The target is an ANTAR domain-containing protein from Rathayibacter.

Target sequence: MATDSLSTLSSSYADEFPVRGAAVSTIGSSFGGETVSASDDVAARLDEIQLDLGEGPCWDAARRRTPVLIDDVRDAAERWPLFAAEVGRLPLDAVYAFPLRVAGLDVGVVDLYSASAGPLPAAVIERIRSRTPGTALRVVAHVLSESGTGASSNAHSRRIIHQATGMILARHGISAEESLLLLRAHAFAQGRPVAEVAEEIVDRRTGFPPPPLEI

Starting minibinder sequence: SERLRRAREALQELIDLGEEYRRKAEENPGTPDEKYYEELVEDEEFLARFTRALIRWLEREERRRRR

Structure prediction before any mutation:
Amino acid sequence: MATDSLSTLSSSYADEFPVRGAAVSTIGSSFGGETVSASDDVAARLDEIQLDLGEGPCWDAARRRTPVLIDDVRDAAERWPLFAAEVGRLPLDAVYAFPLRVAGLDVGVVDLYSASAGPLPAAVIERIRSRTPGTALRVVAHVLSESGTGASSNAHSRRIIHQATGMILARHGISAEESLLLLRAHAFAQGRPVAEVAEEIVDRRTGFPPPPLEI
Amino acid sequence: SERLRRAREALQELIDLGEEYRRKAEENPGTPDEKYYEELVEDEEFLARFTRALIRWLEREERRRRR
């Protein structure tokens, strides 16, 4: 069972590390780009700016799969001129973006900020890095357990996913939970939305996924 | 196939993470850290099941292409 709430993920970073705040997002992942958790309004706005613009240290961290550490945001204008202009209105001077990855999946980014400019000590960087796989795990487990049935789904998508799940269940004689898991895994293997794959199954445009115990 | 190899590697990484998180939960009895690591174990177990389903799907796809 995936965790029920992600709301404390970001605040735990602000509590544990010498930063003012943090935000966790799915920027740069195949799951979509949205803020999942933010410790405060500044952290939330920092993520929103980057999501709205499509540029910034979070996007670069996700793409490069390495931390992007901006010791002084006043130095960011050459790389991200629009980001620098917007973030200059916020009470922050440094931004530290760490990619969230687990089991080969690009899950998103944790975005940390400080009110004063300066580098994070190397030991702090390593402690943050060591925490990020657990953060990524919490996020991806939640996203995958909710895909097609969560807040980001519309009523039509939920209905067709239920239909497909029922057809898989009826054909293979497995639980509804396992049927939904198989549908999600099949969609993931194809890099396609669950609702789209579900529609094909319902319309009989593709074969049912095989049961988990068959060849 | 490259996707199958990556999925198998992913499963092993998840198993290793789960063992680490179980150990950390056992090392911190009666504290908030125990609950934190137990929740990570649950998340790992879910993602491992997902990954096993993915591997089975990829193996079947590979056999279909060869036949």

All structures and outcomes here are computed predictions, unconfirmed by experiment.

The first candidate makes the change R49Y in helix 2 of the starting design, the initial incumbent, where Arg49 only grazes the target's Leu181. Computed against the incumbent, R49Y is strongly negative for binding. No reliable pose emerges, so the new contacts are unknown. A rigid aromatic ring may fit this edge of the interface less well than a flexible, charged chain.

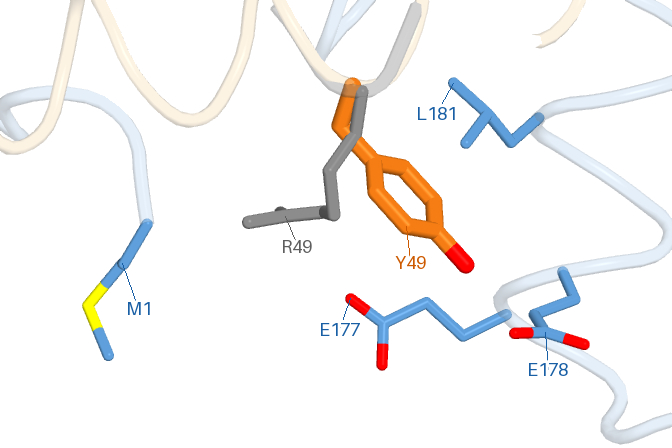
R49Y overlaid on the incumbent's pose near target Glu177, Glu178 and Leu181, with the old side chain gray, the new one orange and target residues blue. The close-ups each come from a single predicted structure, whose polar contacts are dashed; only those that persist from model to model count as bonds in the text.

The next change is E26R in helix 1, where the binder's Glu26 has no lasting contact with the target. With E26R, the binder ends up with much better predicted binding. Arg26 has no lasting contact either, so contacts do not explain the gain. The charge reversal might act through longer-range electrostatics or through the binder's own fold. This candidate becomes the incumbent.

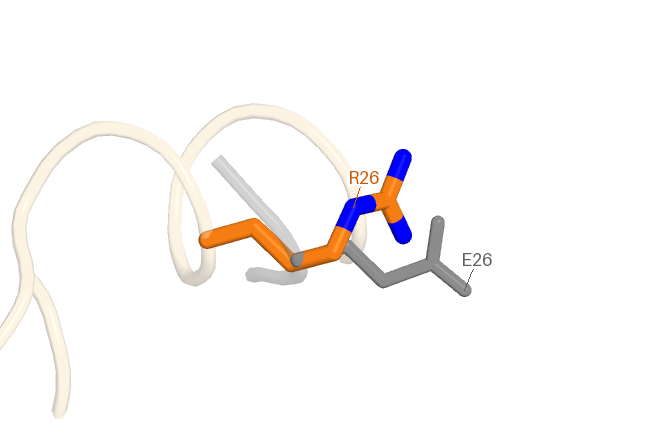
E26R, with no target residue near enough to be shown.

F50L changes a helix 2 phenylalanine that rests against target Leu144, Arg184, Ala185 and Phe188. Placed in the incumbent, it shifts predicted binding favorably. Leu50 keeps Arg184 and Ala185 and trades the others for target Leu181. Meanwhile, binder Glu44 replaces Tyr21 and Leu47 against target Leu137. The smaller side chain may settle more easily against this target helix while staying hydrophobic. The incumbent now carries E26R and F50L.

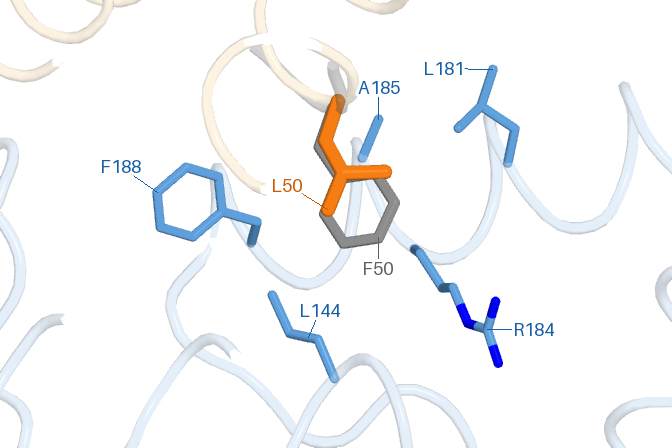
F50L among target Leu144, Leu181, Arg184, Ala185 and Phe188.

In helix 2, Asp43 lies against target Leu137, Arg138 and Ala141 and forms a salt bridge with Arg138. Computationally, the candidate carrying D43L binds less well than the incumbent. Leu43 still meets Leu137 and Arg138, but the salt bridge and the Ala141 contact disappear. Added hydrophobic surface probably cannot repay the lost charge pairing, and Asp43 stays.

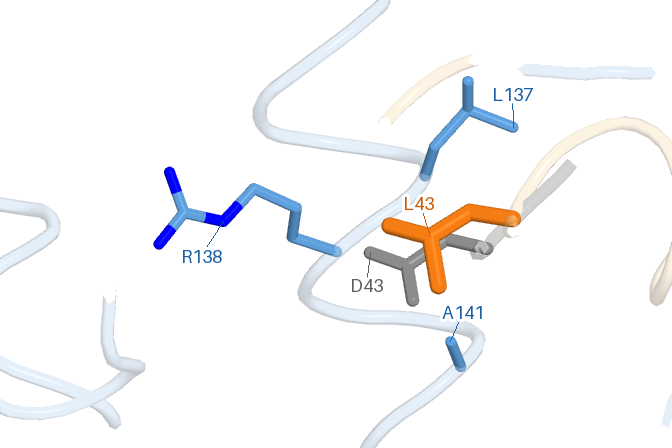
D43L beside target Leu137, Arg138 and Ala141.

R49K returns to the binder's Arg49 and its glancing contact with target Leu181. The change appears inconsequential for predicted binding. Lys49 sits more fully against Leu181, and binder Leu47 regains target Leu137. Lysine preserves the positive charge and flexibility, which may be why it is tolerated where tyrosine is not. The incumbent keeps Arg49.

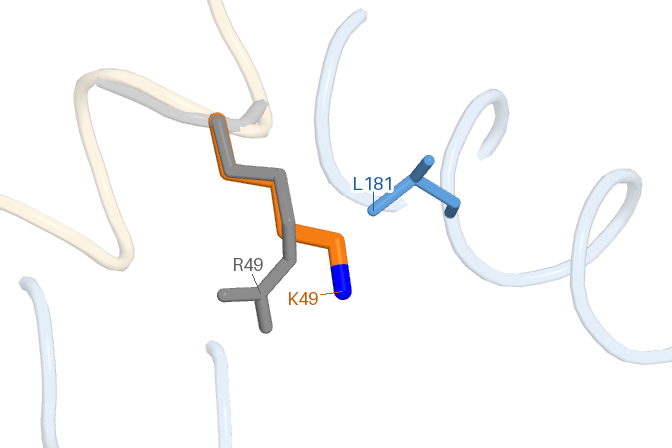
R49K next to target Leu181.

F46I replaces a helix 2 ring that covers target Ala141, Leu144 and Ser145. It leaves the binder's modelled hold on the target looser than the incumbent's. Ile46 makes no persistent target contact, suggesting that the shorter, beta-branched side chain cannot span the gap that phenylalanine fills. The change is dropped.

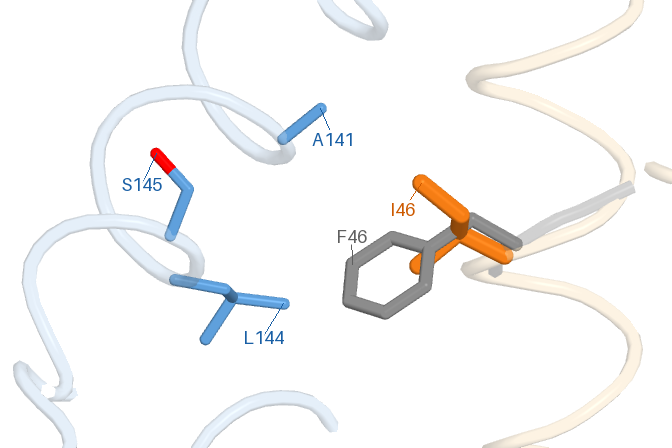
F46I with target Ala141, Leu144 and Ser145.

One position along, L47F alters a binder leucine that touches target Val140, Ala141 and Phe188. Against the incumbent, the computed effect on binding is strongly negative. Phe47 keeps those partners and adds target Leu137 and Leu144, but binder Asp43 loses its packing against Arg138 and Ala141. The larger ring may wedge the helices apart, gaining contacts at its neighbors' expense. Leu47 stays.

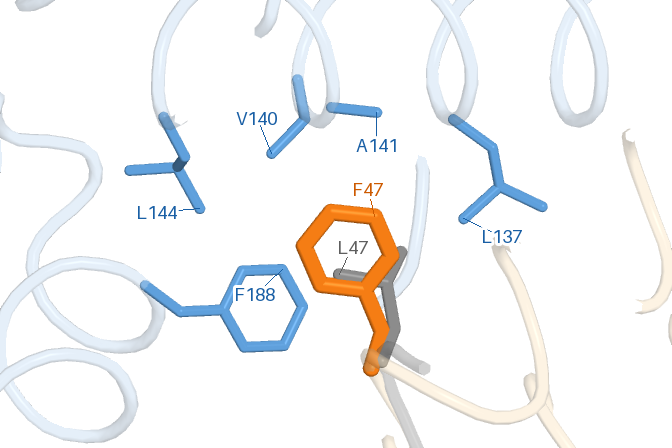
L47F among target Leu137, Val140, Ala141, Leu144 and Phe188.

The binder's Leu40, also in helix 2, nestles against target Gly134 and Arg138. With L40H, the binder ends up binding far worse in the prediction. It cannot be placed on the target with confidence. Glycine leaves the target's helix backbone exposed, and a nonpolar leucine plausibly covers that patch better than a polar imidazole. The incumbent stands.

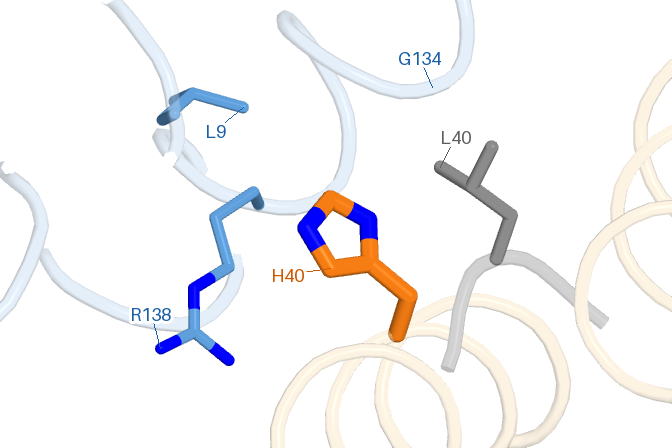
L40H near target Leu9, Gly134 and Arg138.

Farther along helix 2, Trp57 contacts target His172, Leu182 and Phe208. W57Y, placed in the incumbent, leaves predicted binding about where it was. Tyr57 lies instead against target His186, Pro210 and Pro211. This region seems to offer an aromatic ring more than one resting place. The change is not carried forward.

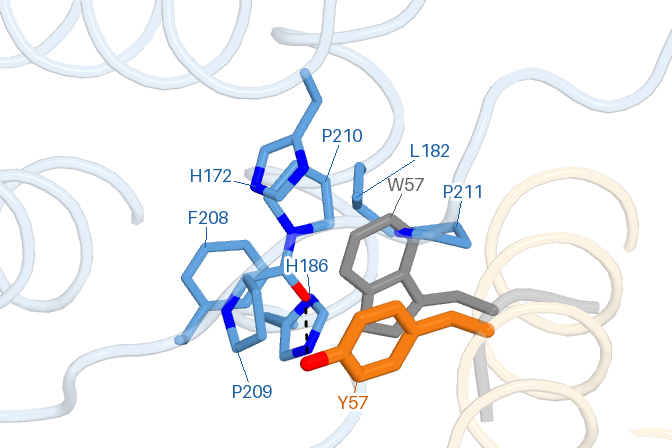
W57Y with target His172, Leu182, His186, Phe208, Pro210 and Pro211.

L17K changes a helix 1 leucine that only brushes target Val102, Pro133 and Leu137. Computationally, this candidate binds far less favorably than the incumbent, and it yields no dependable pose. Although the leucine's contacts are light, they are all nonpolar, so lysine may bring a charge into a sheltered space with nothing to pair with. Leu17 is retained.

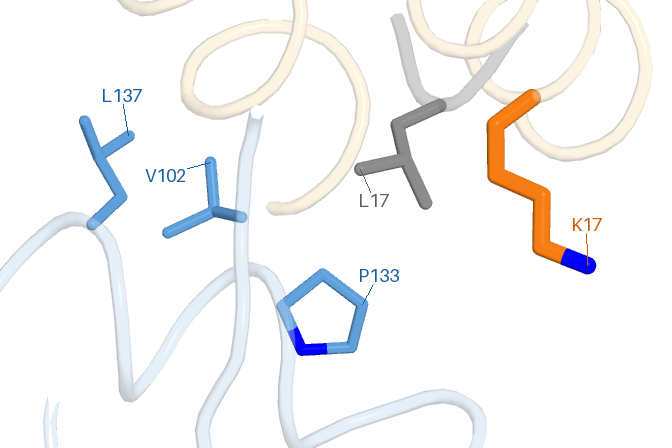
L17K near target Val102, Pro133 and Leu137.

A turn earlier in helix 1, Leu14 sits against target Ala103 and Phe188. L14K appears highly detrimental to predicted binding relative to the incumbent. The pose is too uncertain to assign contacts. A likely cost is stripping water from a charged amine to fit it between a methyl group and an aromatic ring. The change is set aside.

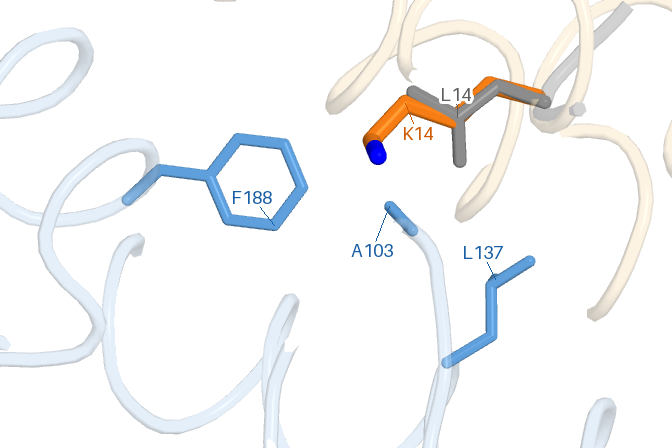
L14K overlaid on the incumbent's pose, with target Ala103, Leu137 and Phe188.

L14V puts valine in place of the same binder leucine, between target Ala103 and Phe188. It leaves the predicted hold much looser than the incumbent's, again without a trustworthy pose. Taken with the lysine result, this suggests that nonpolar character alone is insufficient. Leucine's reach, or its greater preference for a helix, probably matters too. Leu14 stays.

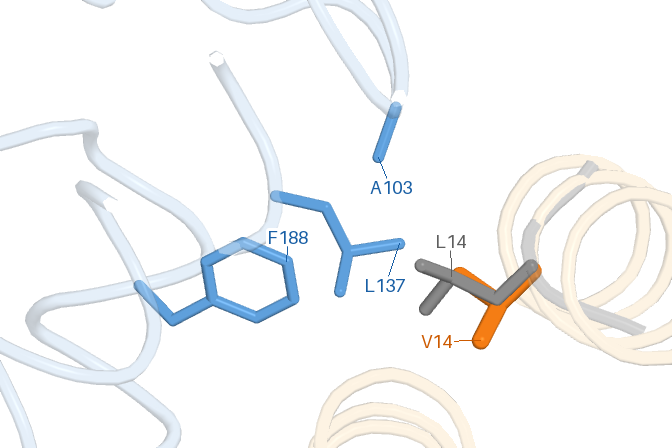
L14V superimposed on the incumbent's pose beside target Ala103, Leu137 and Phe188.

E44R reverses the charge of a helix 2 glutamate that leans on target Leu137. Computed against the incumbent, it is sharply negative for binding. No reliable placement is found, so contacts offer no explanation. Repulsion from the nearby target Arg138 is one possibility, and crowding by the longer side chain is another. Glu44 is kept.

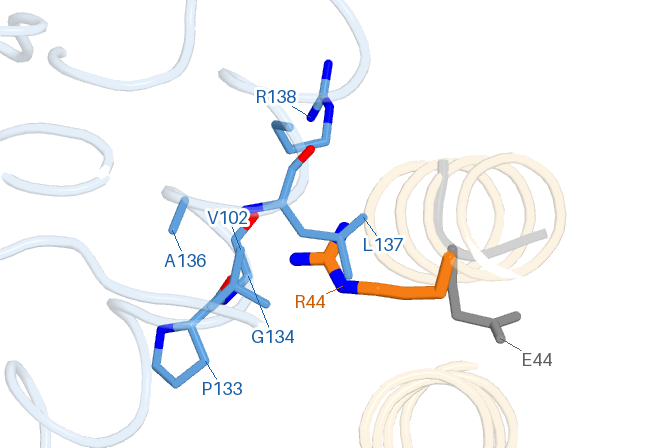
E44R laid onto the incumbent's pose near target Pro133, Gly134, Leu137 and Arg138.

F46S revisits the binder ring that spans target Ala141, Leu144 and Ser145. With this change, the binder ends up with weaker predicted binding than the incumbent. Ser46 merely skims target Arg184, and a new hydrogen bond from binder Glu13 to the backbone of target Gly104 does not appear to compensate. As with isoleucine, losing the ring's broad coverage is the likely cause. Phe46 remains.

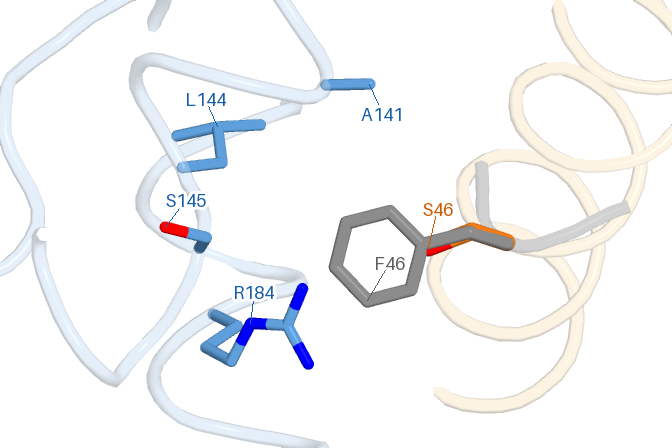
F46S with target Ala141, Leu144, Ser145 and Arg184.

Early in helix 2, Tyr36 rests against target Arg131. Y36K, placed in the incumbent, shifts predicted binding very unfavorably. Lys36 finds no stable partner, the binder moves on the target, and its Glu44 leaves target Leu137. An aromatic ring can lie along an arginine, whereas lysine's like charge may push it away. The change is dropped.

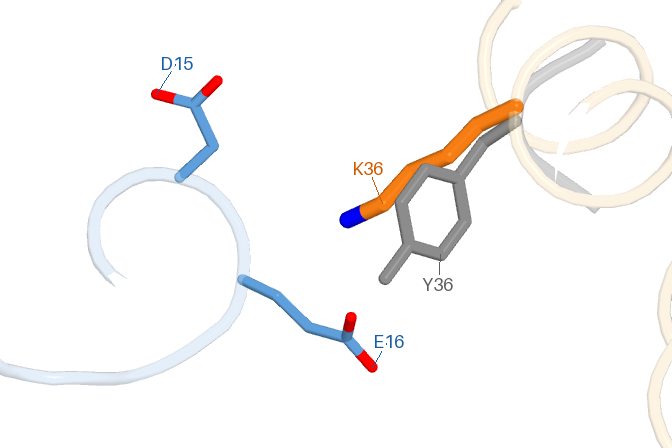
Y36K with the incumbent laid onto the new pose, near target Asp15 and Glu16.

T51W changes a helix 2 threonine that lightly touches target Phe188. Computationally, the binder carrying it binds less favorably than the incumbent. Trp51 reaches target Leu105, but the pose shifts, separating binder Leu14 from target Phe188 and binder Tyr36 from target Arg131. The bulky indole seems to fit only by displacing the binder. Thr51 stays.

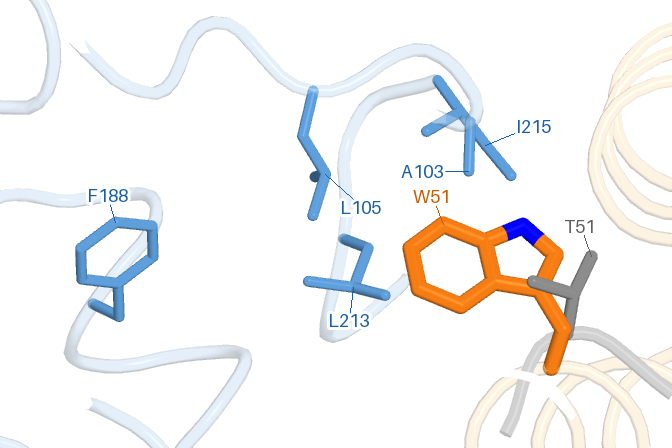
T51W near target Ala103, Leu105 and Phe188.

D43E lengthens the binder aspartate that contacts target Leu137 and Ala141 and pairs with Arg138. Relative to the incumbent, it appears detrimental to predicted binding. Glu43 keeps the salt bridge but loses Leu137, while binder Phe46 and Leu47 lose target Ser145 and Ala141, respectively. Together with D43L, this suggests that the position needs both a negative charge and a short reach. Asp43 is retained.

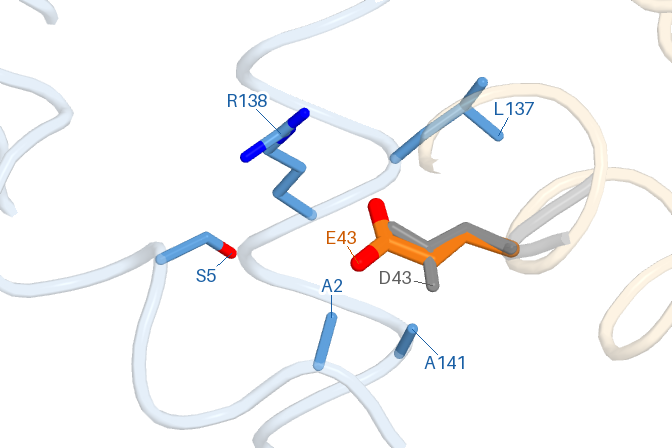
D43E beside target Leu137, Arg138 and Ala141.

The best design overall carries E26R and F50L. It is predicted to bind far better than the starting design, with a confidently modelled interface.

Final sequence: SERLRRAREALQELIDLGEEYRRKARENPGTPDEKYYEELVEDEEFLARLTRALIRWLEREERRRRR

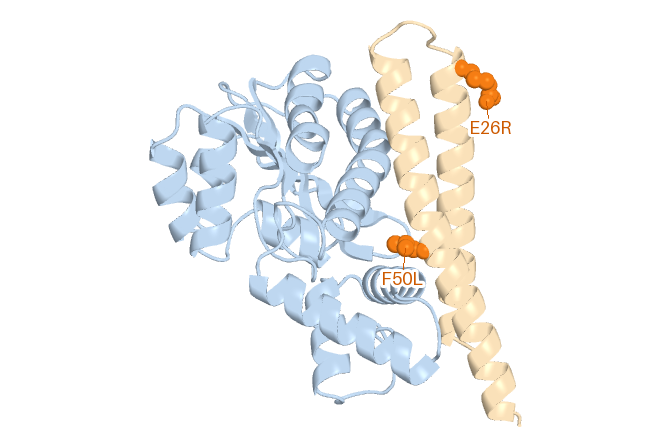
The final complex, with the target pale blue, the binder pale orange and the side chains changed by E26R and F50L as orange spheres.

For this target, the predictions favor a closely fitted, largely hydrophobic face on binder helix 2. That means an aromatic Tyr36 against target Arg131, a nonpolar Leu40 over target Gly134, and a short, acidic Asp43 paired with target Arg138. Farther along, they favor the broad ring of Phe46 across target Ala141, Leu144 and Ser145, but leucine over phenylalanine at binder positions 47 and 50. Helix 1 contributes leucines at 14 and 17, beside the target loop holding Val102 and Ala103. Binder Arg26 is favored for reasons the contacts do not reveal, while position 49 accepts arginine or lysine and position 57 tryptophan or tyrosine.

In the binder, the predictions disfavor positive charge at 14, 17, 36 and 44, histidine at 40, and the aromatic replacements tried at 47, 49 and 51. They also argue against shortening Leu14 or Phe46, and against lengthening or neutralizing Asp43.